Scientist: The surface this nanobody covers is a patch of loops, with a little helix and strand, on an isochorismatase-like domain-containing protein from Actinomycetes.

The target is: MTKIDPATAALVLVDLQERIVTLPTTPHSGEAVLANSLRLRDAFRAAGAPVVVVKVSRPDNPPGSELSFDPQDDKVVTKYTIGGFAGTDLDEYLRGKGVRTVVFCGIATEFGVESTLRAAADHGYDTVAVSDAMTALSDISHENAITKIFPRLGTVVTTDEALAALT

The starting binder is: QLQLVESGGGLVQAGGSMRLSCAASGTTIGLIMGWHRQAPGKQRELVAKIIDRRPAYDDSVKGRFTISRDNTKNTVYLQMNSLKVEDTAVYYCAAGTTSDFEFDYWGQGTQVTVSS

Here is the predicted structure of the unmutated complex.
């Protein structure tokens, strides 16, 4: 049975911004992923576990670059690359909080999410992918990530399983 | 570098049909492809976009316009049916090749004029 210890786990939400949440994604809508991600966010906050909000920035600042939710006091990491670790303070922040396990949600499964999860694994974190709190630009890409890649790097759960595992 | 060239525009009567084509010069079609339009005195607006095989449309064109692509020809199409005078605009092809899902490349545009 999967367990997520809030004393050493953090939640990372990837790129839940208006222009990305409204993309024609699959297998889940961006709105469904946002809803599940916020369920996870609330549970991690209630358990006293860190929540990190990753957003991507472009020089041209296109419409819809704002987050689709209010991050409040959660840590916000702005990235300019595919993954959340490269060129950011994400690793420093997580280590400063004593994090050993990172739980991932966001958009897109095969891009920002996968890149950040793979980098977390390379940095020595245990990884948990929340399969119905992420979505992709193609069915094949999402299925490949959640059935072939992420299980080799860590654990794959649903939102309900992650919430039940947070003890 | 990706260059986009639109074709197929022109004059058409209301209720008619027209097909726009966008040829991409390069070895691949971008991650996201789309069509925007700009009427005189108006802001450029998204008409349709396609990621992989999944299209999305502005509400004003749903059911009338169809976006598709042919990766073997590096070409994206916009089939426009039941045209209205309000569809009169310069239509721009656009493409994005980065994983941040935004348009980076733009064509020069093709005029579509719908007469009553």
């Amino acid at each position: 049975m999967t367990k997520i210890d809030p004393a050493t786990a953090a939640l990372v939400l990837v790129d839940l911004q208006e222009r990305i949440v409204t993309l024609p994604t699959t297998p889940h809508s961006g709105e469904a992923v946002l809803a599940n991600s916020l369920r996870l966010r609330d549970a991690f906050r209630a358990a006293g576990a860190p929540v990190v909000v990753v957003k991507v920035s472009r020089p041209d600042n296109p419409p819809g670059s704002e987050l689709s939710f209010d991050p409040q006091d959660d840590k916000v990491v702005t990235k300019y690359t595919i993954g959340g670790f490269a060129g950011t303070d994400l690793d420093e922040y997580l280590r400063g909080k004593g994090v050993r396990t990172v739980v991932f949600c966001g958009i897109a499964t095969e891009f920002g999410v996968e890149s950040t999860l793979r980098a977390a694994a390379d940095h020595g974190y245990d990884t948990v992918a929340v399969s119905d709190a992420m979505t992709a630009l193609s069915d094949i890409s999402h299925e490949n990530a959640i059935t072939k890649i992420f299980p080799r790097l860590g654990t794959v759960v649903t939102t309900d399983e992650a919430l039940a595992a947070l003890t | 570098q990706l260059q986009l060239v639109e074709s197929g525009g022109g004059l058409v009567q209301a209720g008619g049909s027209m097909r726009l084509s966008c040829a991409a010069s390069g070895t691949t079609i971008g991650l996201i492809m789309g069509w925007h339009r700009q009427a005189p005195g108006k802001q450029r607006e998204l008409v349709a976009k396609i990621i992989d095989r999944r299209p999305a449309y502005d509400d004003s064109v749903k059911g009338r316009f169809t976006i598709s692509r042919d990766n073997t020809k590096n070409t994206v199409y916009l089939q426009m049916n039941s045209l209205k005078v309000e569809d009169t605009a310069v239509y721009y092809c656009a493409a994005g090749t980065t994983s941040d899902f935004e348009f980076d490349y733009w064509g020069q545009g093709t005029q579509v004029t719908v007469s009553s």

Colleague: Every structure and every effect on binding here comes from computation, not experiment. Numbering runs sequentially along each chain, without an antibody scheme.

Scientist: The first candidate is Asp100→Ala, in the binder's CDR3 loop. What happens?

Colleague: The start has no reliable pose, so Asp100 has no assignable partners. The swap is computed to be unfavorable. The alanine version cannot be placed either, leaving the reason open.

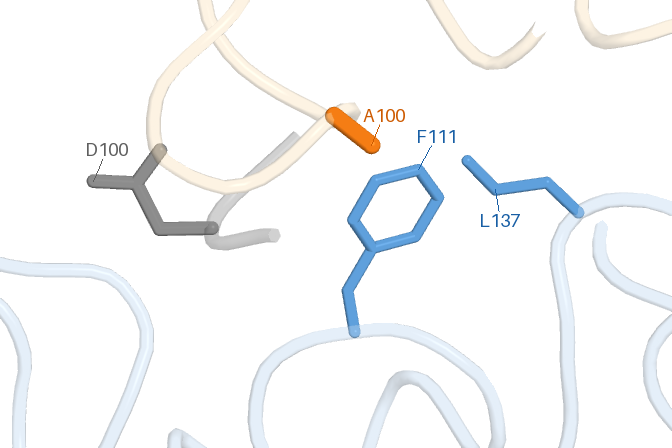
Asp100→Ala near target Phe111 and Leu137, with the old binder laid onto the new pose, the old side chain gray, the new orange and target residues blue. Dashes in these pictures mark polar contacts in a single prediction; a bond that most other predictions lack is treated as absent in the text.

Scientist: What about Ser99→Trp next door, where the serine's contacts are equally uncertain?

Colleague: That is predicted to strengthen binding greatly, and it becomes the baseline. Trp99 rests against target Thr81, Ile82 and Phe111. Its broad ring probably supplies a hydrophobic anchor that serine cannot.

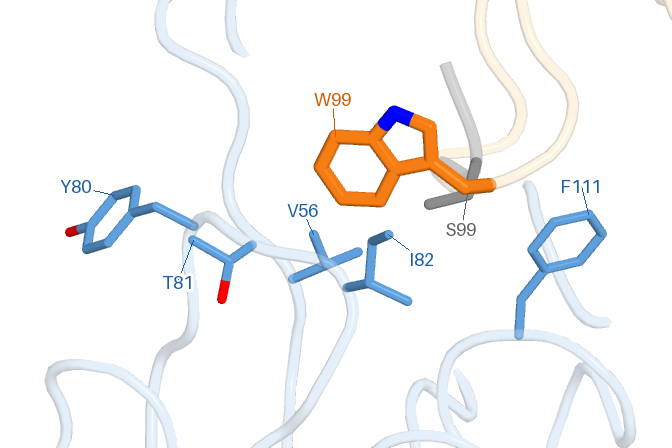
Ser99→Trp with target Val56, Tyr80, Thr81, Ile82 and Phe111.

Scientist: And if Trp99→Asn replaces the ring lying on those three residues?

Colleague: Binding is predicted to weaken sharply, so tryptophan stays. Asn99 reaches target Ile82 and Phe111 but loses Thr81, and contacts elsewhere rearrange. A small polar amide seems a poor cover for this largely nonpolar patch.

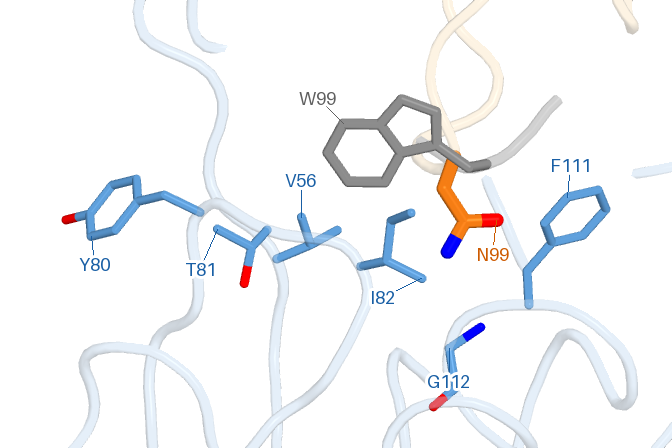
Trp99→Asn with target Thr81, Ile82 and Phe111.

Scientist: Binder Asp100 now forms a salt bridge with target Arg58, and its backbone hydrogen-bonds to Arg19. How does Asp100→Met fare?

Colleague: It is computed to be strongly unfavorable, and the binder no longer settles into a dependable pose. Losing the charge pair is a plausible cause.

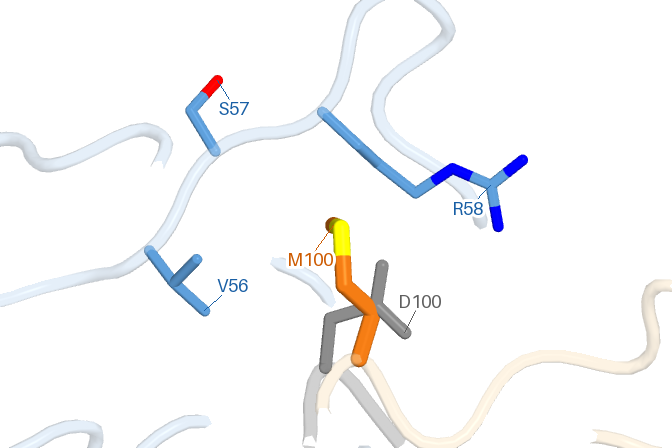
Asp100→Met beside target Val56, Ser57 and Arg58.

Scientist: Glu102 in CDR3 makes a salt bridge with target Arg19 and touches Arg58 and Pro62. What does Glu102→Ala do?

Colleague: The swap is computed to be favorable and joins Trp99 in the baseline. Ala102 touches only Arg58, but binder Lys49 gains hydrogen bonds to target Thr22 and the Arg19 backbone, while binder Phe101 reaches target Phe111. The smaller residue may allow a fit worth more than the salt bridge.

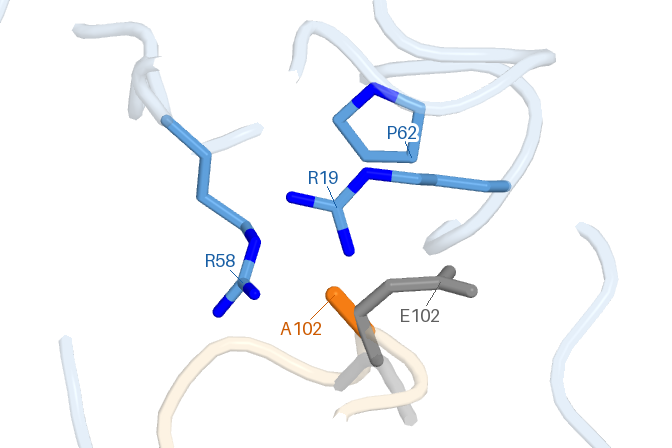
Glu102→Ala with target Arg19, Arg58 and Pro62.

Scientist: In CDR2, Arg54 lies against target Pro24 and hydrogen-bonds to the backbones of Pro24 and Leu137. What about Arg54→His?

Colleague: This candidate is predicted to weaken binding greatly. His54 only grazes those residues, and binder Lys49 loses its bond to target Arg19. Histidine probably lacks the reach to bridge the two loops.

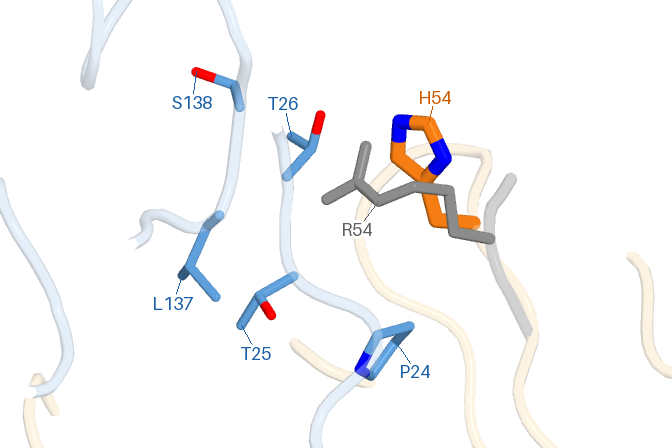
Arg54→His near target Pro24, Thr26 and Leu137.

Scientist: Back at the binder's aspartate that pairs with target Arg58, how does Asp100→Asn compare?

Colleague: It is computed to be unfavorable. Asn100 keeps the backbone bond to target Arg19 and still meets Arg58, but a neutral hydrogen bond replaces the salt bridge. With shape nearly unchanged, the charge itself appears to matter.

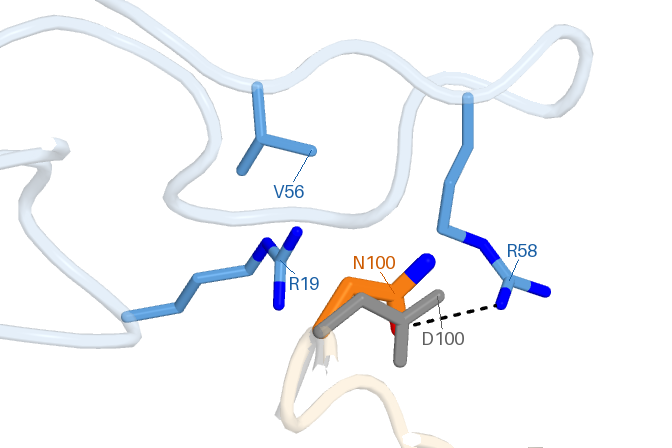
Asp100→Asn with target Arg19, Val56 and Arg58.

Scientist: Thr98 in CDR3 contacts target Phe111 and Leu137. What follows from Thr98→Ser?

Colleague: Predicted binding is essentially unchanged, and the baseline keeps threonine. Ser98 merely brushes target Arg58, while binder Asp100 gains a salt bridge with target Arg19, perhaps offsetting the lost packing.

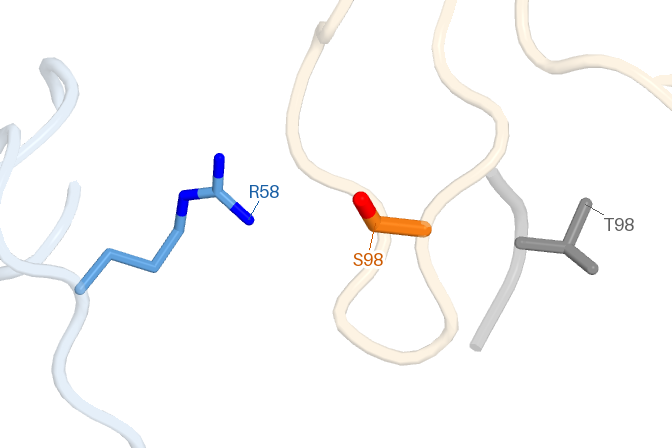
Thr98→Ser near target Arg58, with the old binder laid onto the new pose.

Scientist: And Ala56→Thr, where the CDR2 alanine sits against target Pro24?

Colleague: That is computed to be highly unfavorable. Thr56 makes only glancing contact with target Thr22 and Pro24, and binder Lys49 loses its hydrogen bond to Thr22. The branched side chain may push this edge out of position.

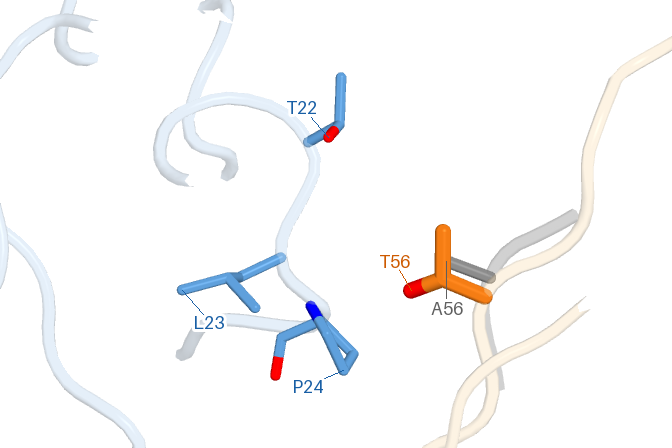
Ala56→Thr beside target Thr22, Leu23 and Pro24.

Scientist: Asp104 in CDR3 also forms a salt bridge with target Arg58. What does Asp104→Glu give?

Colleague: It is predicted to weaken binding substantially. The bridge survives, though binder Ile51 loses contact with target Leu23. The extra length might shift the binder, but the contacts hardly explain so large an effect.

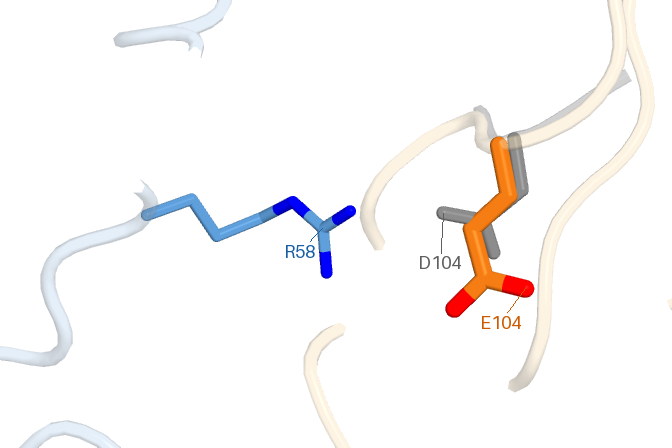
Asp104→Glu with target Arg58.

Scientist: Ile51 in CDR2 touches target Leu23, Pro24 and Leu137. How about Ile51→Val?

Colleague: Valine is predicted to strengthen binding and enters the baseline. It retains Pro24 and Leu137, while binder Ile32 takes up the Leu23 contact. Trimming one carbon may let the neighboring loops seat more comfortably.

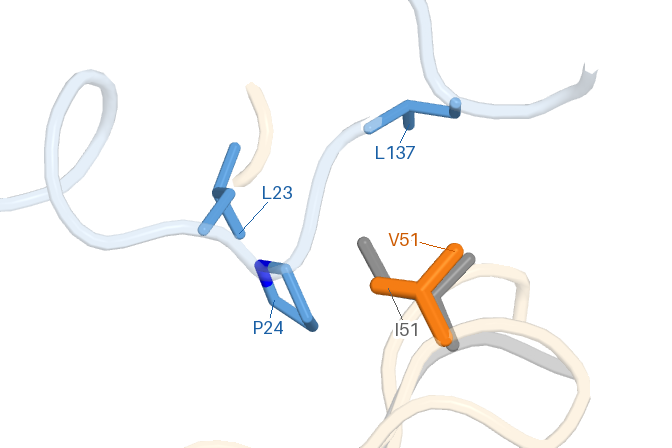
Ile51→Val with target Leu23, Pro24 and Leu137.

Scientist: Phe101 in CDR3 nestles among target Ile20, Leu23, Ala108, Phe111 and Leu137. What happens with Phe101→Leu?

Colleague: The change is computed to be unfavorable. Leu101 reaches only Leu23 and Leu137, and binder Leu31, Ile32 and Val51 each lose a contact. Leucine is hydrophobic but apparently underfills this pocket.

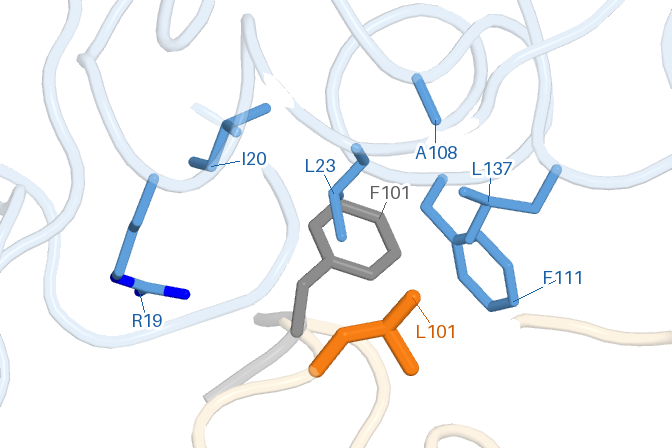
Phe101→Leu among target Ile20, Leu23, Ala108, Phe111 and Leu137.

Scientist: With binder Val51 resting on target Pro24 and Leu137, what about Val51→Leu?

Colleague: Binding is predicted to weaken markedly. Leu51 keeps both partners, but binder Leu31 loses target Leu137. Valine and isoleucine both branch next to the backbone, so that shape may matter here.

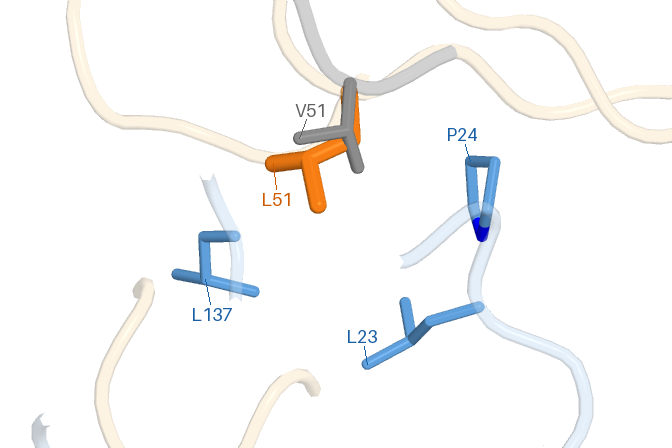
Val51→Leu near target Leu23, Pro24 and Leu137.

Scientist: And Val51→Phe, at the same spot against Pro24 and Leu137?

Colleague: It is computed to be very unfavorable. Phe51 retains only Leu137, and binder Leu31, Arg54 and Phe101 each lose some packing. The ring probably crowds its neighbors.

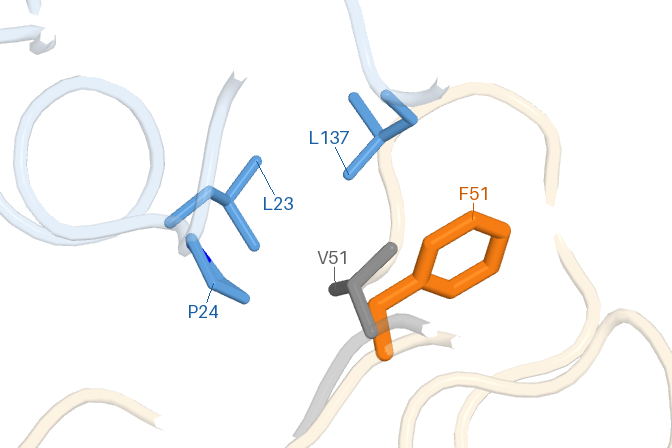
Val51→Phe beside target Leu23, Pro24 and Leu137.

Scientist: Binder Arg54 now touches target Pro24 and Thr26, alongside its bonds to the target backbone. How does Arg54→Lys fare?

Colleague: Lysine is predicted to weaken binding severely. It still touches both residues but makes neither hydrogen bond. Together with histidine, this suggests the site needs arginine's long reach and multiple donors, beyond a positive charge.

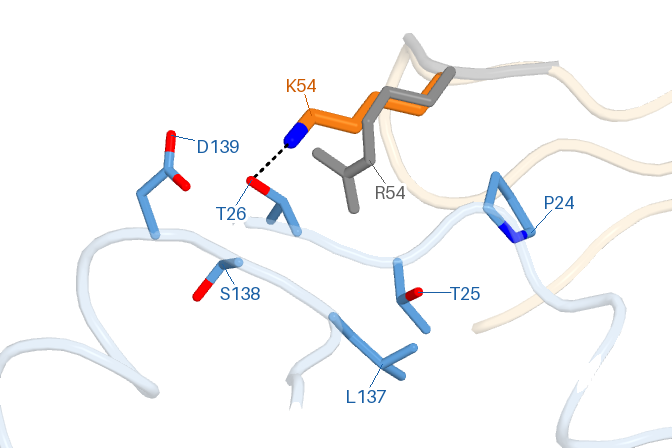
Arg54→Lys with target Pro24, Thr26 and Leu137.

Scientist: What if Val51→Tyr replaces the valine lying on target Pro24 and Leu137?

Colleague: That candidate is computed to be strongly unfavorable. Tyr51 keeps only Leu137, and binder Leu31, Ile32 and Trp99 lose contacts, despite gains elsewhere in CDR3. Bulk again seems to disturb the fit.

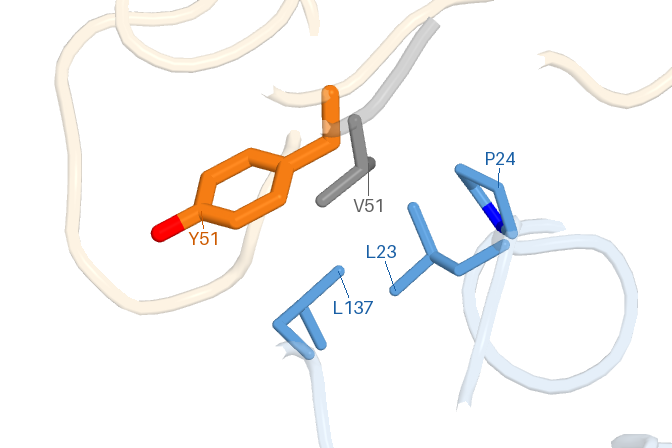
Val51→Tyr with target Leu23, Pro24 and Leu137.

Scientist: In CDR1, Ile32 leans on target Leu23. What does Ile32→Leu do?

Colleague: It is computed to be about neutral, so isoleucine stays. Leu32 keeps that contact, while CDR3 gains some contacts and loses others. Either aliphatic shape seems adequate.

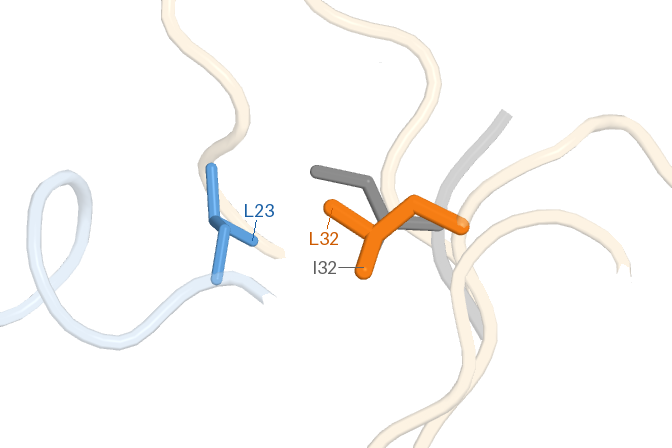
Ile32→Leu beside target Leu23.

Scientist: And Phe101→Arg, where the binder's ring meets target Ile20, Leu23, Ala108, Phe111 and Leu137?

Colleague: It is predicted to weaken binding greatly, and no trustworthy pose emerges. Burying a charge among those nonpolar residues would likely be costly.

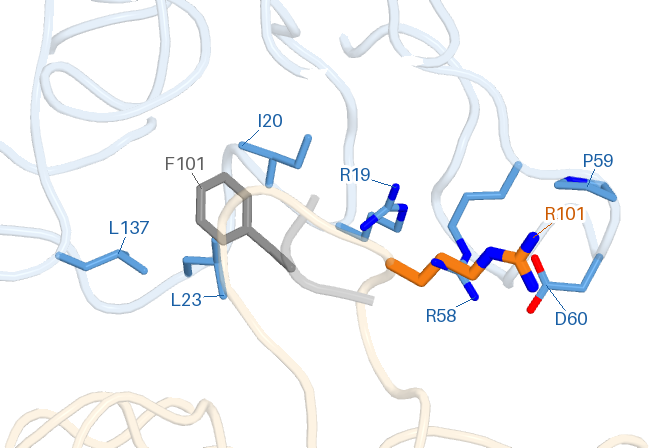
Phe101→Arg laid onto the earlier design's pose, near target Arg19, Ile20, Leu23, Arg58 and Leu137.

Scientist: Which design comes out best overall?

Colleague: The one carrying Ser99→Trp + Glu102→Ala + Ile51→Val. It has a confidently modelled interface and is predicted to bind far more strongly than the start.

Its sequence is: QLQLVESGGGLVQAGGSMRLSCAASGTTIGLIMGWHRQAPGKQRELVAKIVDRRPAYDDSVKGRFTISRDNTKNTVYLQMNSLKVEDTAVYYCAAGTTWDFAFDYWGQGTQVTVSS

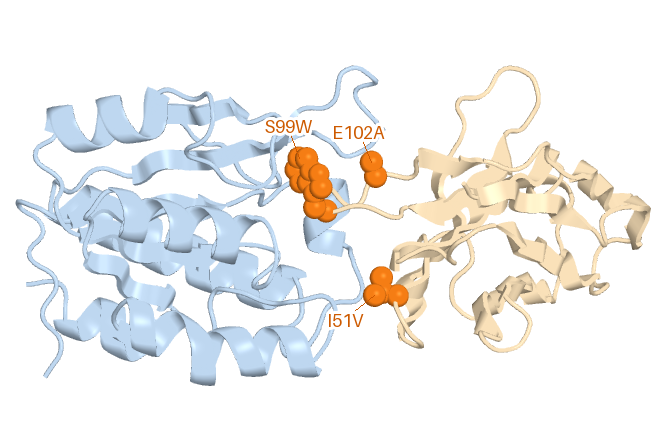
The whole final complex, with the target pale blue, the binder pale orange and side chains differing from the start as orange spheres.

Scientist: So what does this target want from a binder?

Colleague: The predictions favor two aromatic anchors in CDR3: Trp99 on the target patch around Thr81, Ile82 and Phe111, and Phe101 in the adjoining hydrophobic pocket. They also favor binder aspartates at 100 and 104 facing target Arg58, and binder Arg54 bonding to the backbones of target Pro24 and Leu137.

Around these, small side chains do best in the models: valine at binder position 51 and alanine at 56 and 102. Positions 32 and 98 tolerate the conservative swaps tried. The predictions argue against bulk near target Pro24, smaller or polar replacements for the anchors, and assuming that a matching charge makes a safe substitute at 54 or 104.